A threonine sits at the middle of this site, on a strand of our target, a cyclic nucleotide-binding domain-containing protein. It offers a partner both backbone hydrogen bonds and a small side chain to pack against. Our partner is a 93-residue minibinder. Every complex here is a computed model, and every outcome a prediction rather than a measurement.

The target: MASVRDDVIPTLEKSSLFAGMSRDQIRAAADRFDDSTYLAGHGVLKEGLSGPDFFIILEGNADVIVDGNVVHHLAPGDFFGEVAALDGKDRTASIKATTRLRCLTLGDGSFRRFLIENPIIAVNLLPEIVRRFRSVAPHAQPAQGGEKAG

The starting binder: MKMKLEIEADEPYEVIVIDKDGNVIRREKPKGDNSIEFDAEDVSSFVIIPPPNKETPEEIKKKYPPVIRFGDLRVYIPPDFKNMVIRLKRIRR

In silico complex, binder last:
């Protein structure tokens, strides 16, 4: 019997979010998501707008855009939308599909509940958030490097 | 299994629903957002067509890969569309 989500497992197994999970655990987690497809060029998320949805890329590529500049390239297995999904505030970046983009989408403000139900994913998420913070934010309240030298 | 295909669009289109035997069982011409509830056991594919389009569903399926693959279900959209979003959801209580 084929699970309706069996086609996504190879992609999710490569994602750092699902590190250490069995295929059955990944399948169960994926069942919480909807499947969404965006055409190339579509603005999936807009910086400054609200929205609680969390996304994992299954197919295609997207750019992360902050203040009009591309700051990251996203590929299958990557995630986005986590900041607003976690803190309930406005989106901190725009996400633009550079190809047709197929995503698993978790909506309705359910991301926190999803993490409580999947603590391995919550733990795996932390290093990725830290890495993204370091790559975009000025190093530590700029007193360390440039904005507050005095 | 009950499912829902949600389409977000700001332009007209035609949605063709095809059963497991290849027969067209539903044809709609929405002018914008639309939602189609269906039983996964009854449907093999959805083909979304921009008007005016002379291509048959079979020609579209041969020409373009599906944009959604969900179990045996396939959703096809030619690249003519702008700003369209397709969501495939399970219907839960």
């Amino acid at each position: 019997m084929a699970s309706v989500r069996d086609d996504v497992i190879p992609t999710l197994e490569k994602s750092s979010l699902f590190a250490g999970m069995s295929r059955d655990q990944i399948r169960a987690a994926a069942d919480r998501f909807d499947d969404s497809t965006y055409l190339a060029g579509h603005g999936v998320l807009k910086e400054g707008l609200s929205g609680p949805d969390f996304f994992i890329i299954l197919e295609g590529n997207a750019d992360v855009i902050v203040d009009g500049n591309v700051v990251h390239h996203l590929a299958p297995g990557d995630f986005f939308g986590e900041v607003a999904a976690l803190d309930g505030k406005d989106r901190t970046a725009s996400i633009k599909a550079t190809t047709r983009l197929r995503c698993l989408t978790l909506g309705d403000g359910s991301f926190r509940r999803f993490l409580i139900e999947n603590p391995i994913i919550a733990v795996n998420l932390l290093p990725e958030i830290v890495r993204r913070f370091r790559s975009v934010a000025p190093h530590a309240q700029p007193a360390q490097g440039g904005e507050k030298a005095g | 299994m009950k499912m829902k295909l949600e389409i977000e669009a700001d332009e007209p289109y035609e949605v063709i629903v095809i059963d497991k035997d290849g027969n067209v069982i539903r044809r709609e011409k929405p002018k914008g957002d639309n939602s189609i509830e269906f039983d996964a056991e009854d449907v093999s594919s959805f083909v979304i067509i921009p008007p005016p389009n002379k291509e048959t569903p079979e020609e579209i399926k041969k020409k373009y890969p599906p944009v959604i693959r969900f179990g045996d279900l396939r959703v096809y959209i030619p690249p003519d569309f702008k700003n369209m979003v397709i969501r495939l959801k399970r219907i839960r209580r």

That threonine is target Thr37. Binder Ile86 pairs backbones with it, as binder Leu88 does with target Asp35. On another binder strand, Val67 and Ile68 rest against the threonine, while Phe70 reaches target Val4 and Arg5. Each trial makes substitutions in the best binder so far, which we call the template.

## Trial 1: Position 40

We begin with Ala40→Tyr, at a loop alanine that makes no lasting contact with the target. The variant is predicted to bind much more tightly and becomes the template. The tyrosine lies against target Val4, and binder Ile68 gains contact with target Asp35. The ring probably covers a hydrophobic surface that alanine cannot reach.

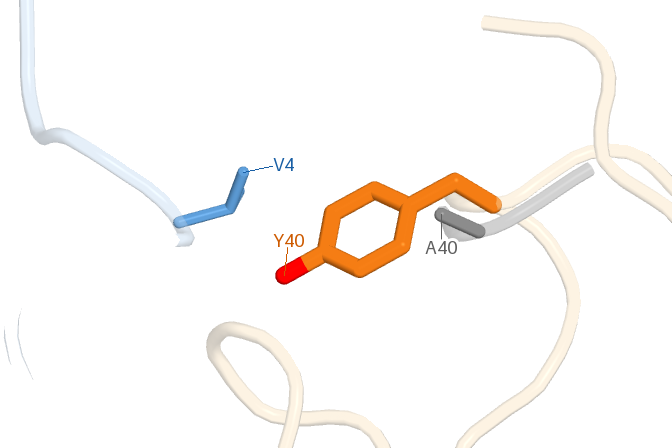
Ala40→Tyr beside target Val4, with the old side chain gray, the new one orange and the target blue. The close-ups each come from a single predicted structure, whose polar contacts are dashed; some don't hold up in repeat predictions, and the text doesn't count them.

## Trial 2: Two loop residues

Next comes Met1→Glu/Phe81→Ile. The methionine grazes target Val4, and the phenylalanine target Leu39. Predicted affinity is lower. Although Ile81 settles against that leucine, both Glu1 and binder Tyr40 lose touch with the valine, perhaps because a charge suits this hydrophobic patch poorly.

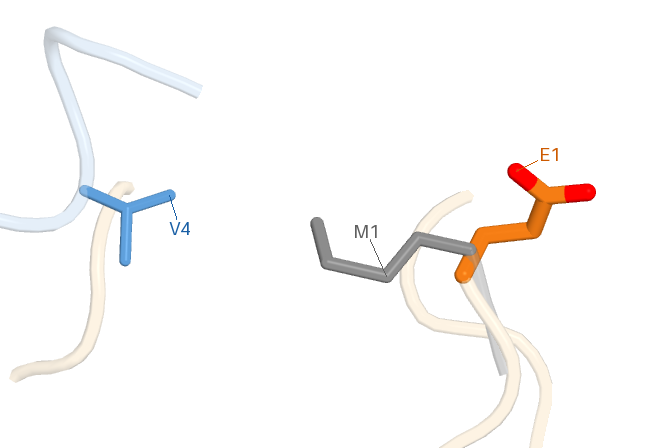
Met1→Glu, shown with target Val4.

## Trial 3: Three lysines

Consider Arg87→Lys/Leu88→Lys/Arg90→Lys, all on one strand. Arg87 brushes target Asp35, Ser36 and Tyr38, Leu88 pairs with target Asp35, and Arg90 forms a salt bridge with target Asp31.

The combination is predicted to be strongly deleterious. Lys87 meets target Ser36, and Lys88 keeps the pairing and adds a salt bridge to target Asp35. But the bridge to target Asp31 disappears, and binder Val67 releases target Thr37. Those losses may outweigh the new charge pair.

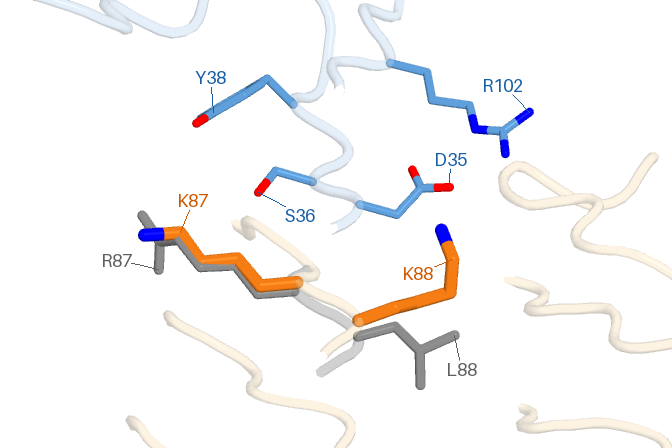
Leu88→Lys/Arg87→Lys with target Asp35, Ser36, Tyr38 and Arg102.

## Trial 4: Positions 1, 65 and 69

In Met1→Arg/Pro65→Val/Arg69→Leu, the methionine skims target Val4 and the proline has no steady partner. The backbone of Arg69 hydrogen-bonds to target Arg102, with their positive charges close together.

This variant is predicted to bind far more weakly. Leu69 keeps the hydrogen bond, but neither Arg1 nor Val65 engages the target. Binder Phe70 leaves target Arg5, and binder Gly71 loses its backbone bond to target Val4. Loosening this loop plausibly costs more than removing the repulsion gains.

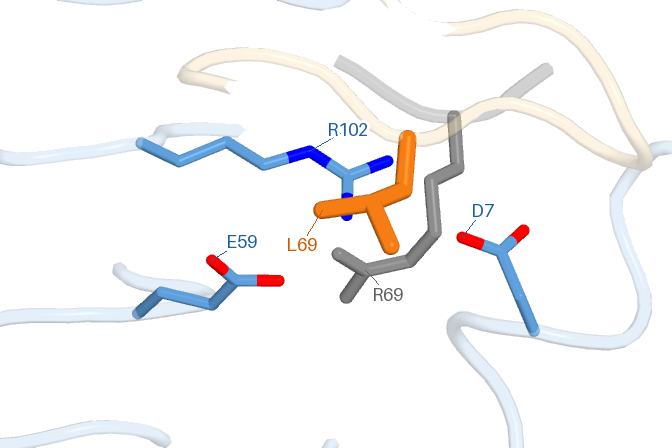
Arg69→Leu among target Asp7, Glu59 and Arg102.

## Trial 5: Both contact strands

Arg69→Asp/Leu88→His/Arg90→Lys revisits the partners of target Arg102, Asp35 and Asp31, respectively. It underperforms in silico. The binder shifts, gaining hydrogen bonds from His88 and Arg87 to target Asp35 and Ser36, and a salt bridge from Lys89 to target Asp34. However, Asp69 holds nothing, Lys90 merely skims the target's first residues, and binder Tyr40 and Val67 lose target Val4 and Thr37. The new polar contacts apparently fail to compensate.

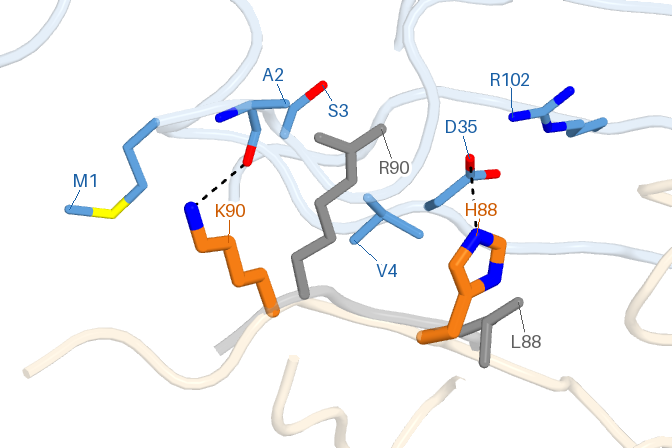
Arg90→Lys/Leu88→His with target Met1 through Val4, Asp35 and Arg102, the old binder overlaid on the new pose.

## Trial 6: Positions 70 and 84

Now take Phe70→Tyr/Met84→Leu. The phenylalanine rests on target Val4 and Arg5, while the loop methionine lightly touches target Thr37, Tyr38 and Leu39. The pair is predicted to improve binding, and we carry both forward. Tyr70 keeps the same partners, and Leu84 nestles against target Leu39. That closer hydrophobic fit may explain the gain, though neither substitution is tested alone.

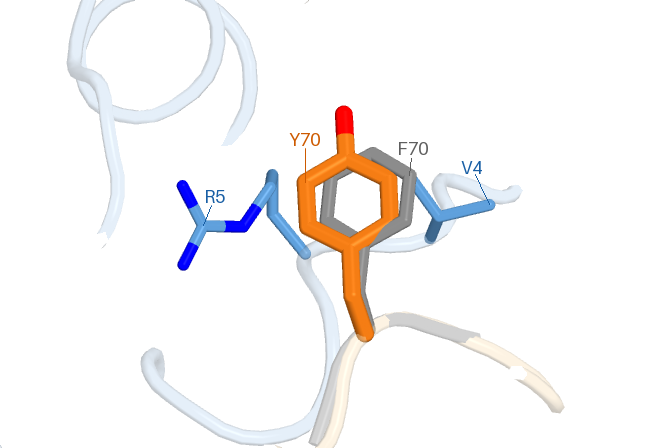
Phe70→Tyr beside target Val4 and Arg5.

## Trial 7: Loop charges

Lys29→Glu/Asp72→Ser alters two loop residues without stable target contacts. Predicted affinity falls. Their replacements have none either, so the contacts offer no explanation.

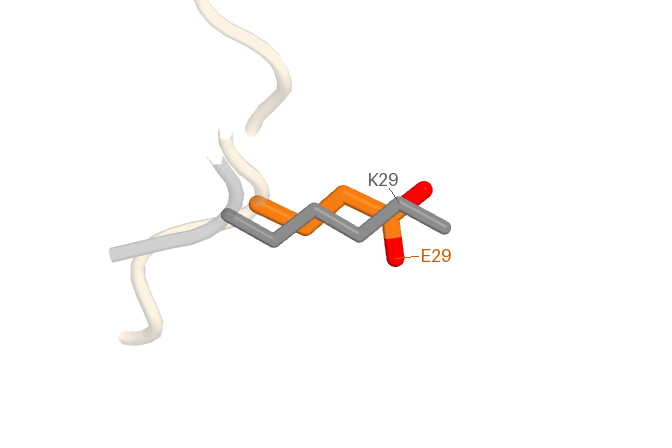
Lys29→Glu, with no target residue close enough to draw.

## Trial 8: Strand neighbors

With Ile86→Gln/Arg87→Asn, we change the backbone partner of target Thr37 and the arginine that brushes target Asp35, Ser36 and Tyr38. This is predicted to impair binding severely. The binder cannot be placed reliably, so we have no new contacts to read. Isoleucine favors strand geometry, and losing it may unsettle the pairing.

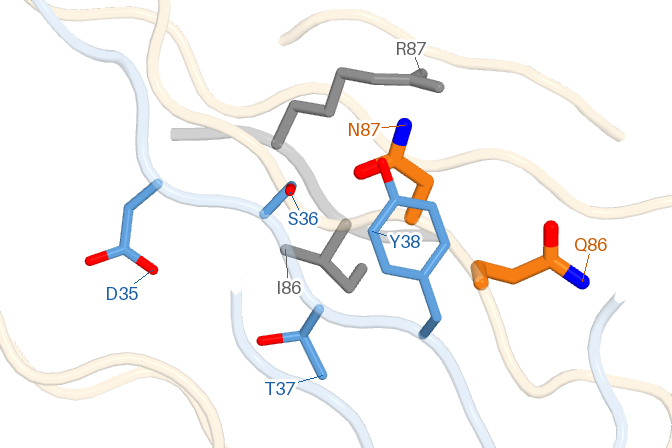
Ile86→Gln/Arg87→Asn overlaid on the template's pose, with target Asp35 through Tyr38.

## Trial 9: Positions 67 and 82

What about Val67→Asp/Lys82→Ile? The valine touches target Thr37 and Arg100, hydrogen-bonding to the threonine through its backbone, and the lysine just reaches target Leu39. The variant is predicted to bind more weakly. Ile82 remains a glancing contact. Asp67 forms a salt bridge with target Arg100, as does binder Arg92 with target Asp34, but position 67 lets go of the threonine. That seems a poor exchange.

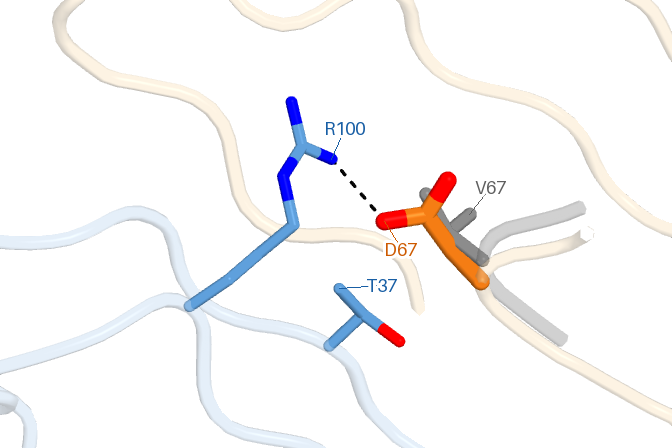
Val67→Asp with target Thr37 and Arg100.

## Trial 10: The helix

Lys61→Met replaces a helix residue with no persistent target contact. Predicted affinity is much lower. The methionine finds no partner either, leaving this large effect unexplained by the interface.

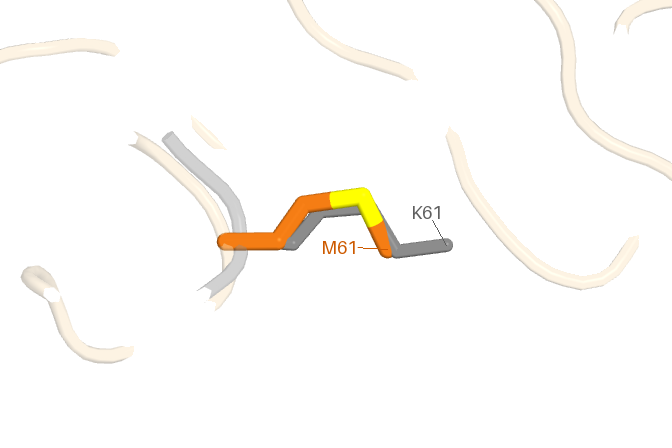
Lys61→Met, with no target residue in drawing range.

## Trial 11: Positions 86 and 92

We turn to Ile86→Lys/Arg92→Asp. Ile86 pairs with target Thr37, and in this template Arg92 holds target Asp31 by a salt bridge and a hydrogen bond to its backbone. The variant greatly underperforms in silico, and no dependable arrangement emerges. Disturbed strand pairing and repulsion between aspartates are both possible causes.

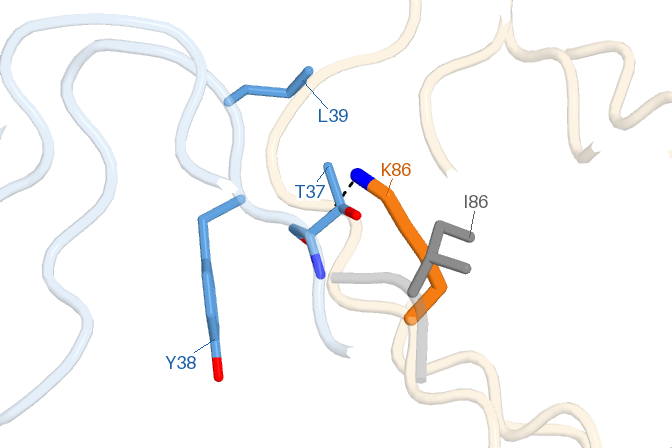
Ile86→Lys with target Thr37, Tyr38 and Leu39.

## Trial 12: Other strands

Glu14→Asn/Ile16→Phe/Ser35→Thr changes three strand residues, none in sustained contact with the target. Together they are predicted to be highly deleterious. No contacts appear at these positions, so the cause may lie within the binder's own fold.

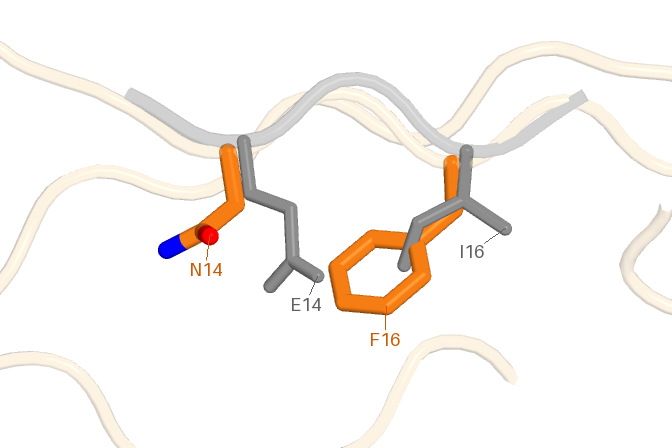
Glu14→Asn/Ile16→Phe, with no target residue near enough to show.

## Trial 13: A charge reversal

Arg69→Glu comes alone. Here the arginine forms a salt bridge with target Glu59, while bonding through its backbone to the like-charged target Arg102. The reversal is predicted to impair binding. Glu69 keeps the backbone bond, loses the bridge and sits near target Asp7. The acidic neighbors seem to matter more than the basic one.

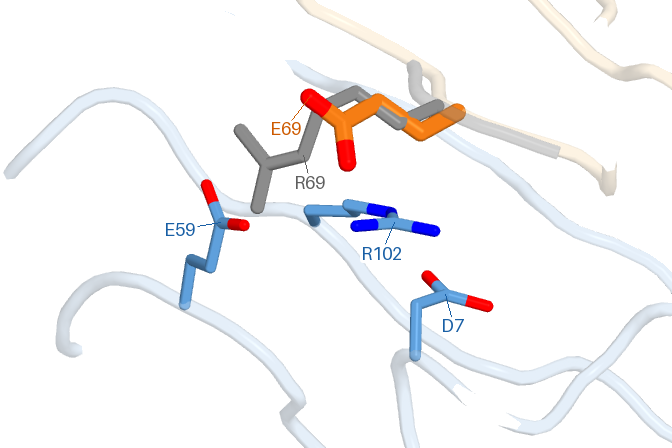
Arg69→Glu among target Asp7, Glu59 and Arg102.

## Trial 14: Positions 69 and 86

Arg69→Asn/Ile86→Tyr replaces that same arginine and the isoleucine paired with target Thr37. Predicted affinity is far lower, and the model settles on no trustworthy placement. All three replacements of Ile86 share this result, which suggests its side chain matters, although each comes with another substitution.

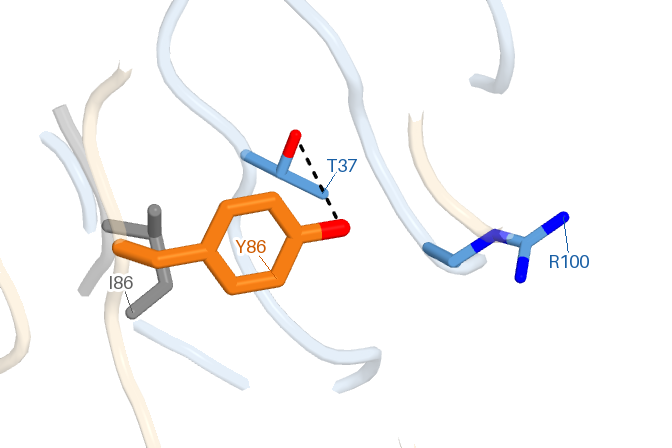
Ile86→Tyr with target Thr37 and Arg100.

## Trial 15: Positions 7, 16 and 80

Ile7→Leu/Ile16→Phe/Asp80→Gly involves two strand residues and a loop residue, all lacking steady target partners. The variant is predicted to bind more tightly and becomes the template. The new residues also lack partners, so contacts do not explain the gain. Notice that Phe16 also appears in trial 12, with the opposite outcome, so its own effect is unknown.

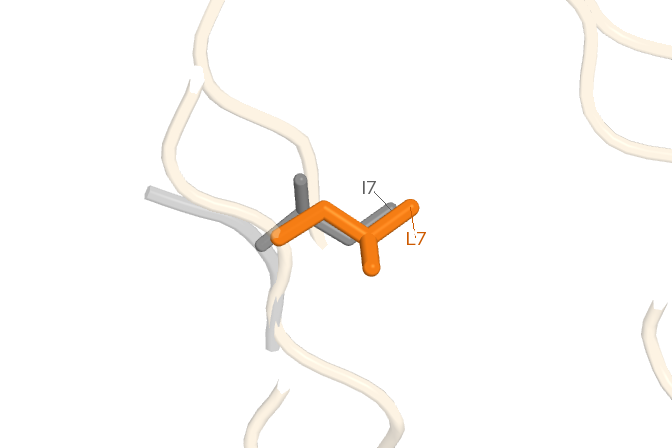
Ile7→Leu, with no target residue close enough to appear.

## What the target asks for

This template is our best design, far outperforming the start in silico. It carries Ile7→Leu/Ile16→Phe/Ala40→Tyr/Phe70→Tyr/Asp80→Gly/Met84→Leu.

Its sequence: MKMKLELEADEPYEVFVIDKDGNVIRREKPKGDNSIEFDYEDVSSFVIIPPPNKETPEEIKKKYPPVIRYGDLRVYIPPGFKNLVIRLKRIRR

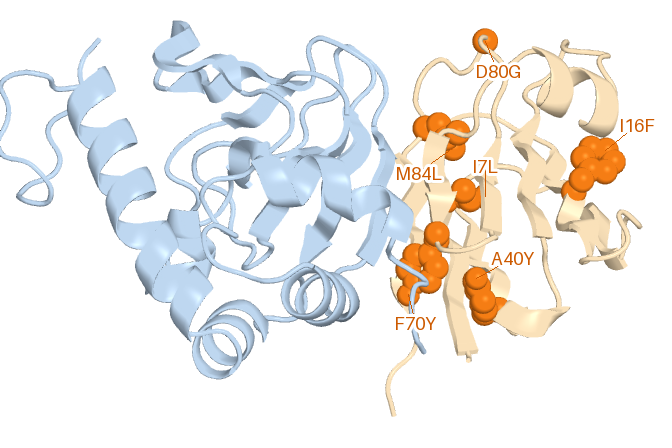
The final complex, target pale blue and binder pale orange, with side chains that differ from the start as orange spheres.

The predictions favor a binder built around target Thr37, with binder positions 86 and 88 pairing along the target strand. They favor keeping branched hydrophobic side chains there, especially Ile86, with Val67 alongside. On the flanks, they favor tyrosine at binder position 40 against target Val4, the only gain traced to a single substitution, along with an aromatic ring at 70 and leucine at 84 against target Leu39.

Arginine appears to suit binder position 69, near target Glu59, and keeping an arginine at 90 or 92 within reach of target Asp31 also looks useful. The models disfavor acids at binder position 69, and new salt bridges bought at the expense of contact with target Thr37 or Val4. Even substitutions outside the interface can lower predicted affinity sharply, so we should not assume they are harmless.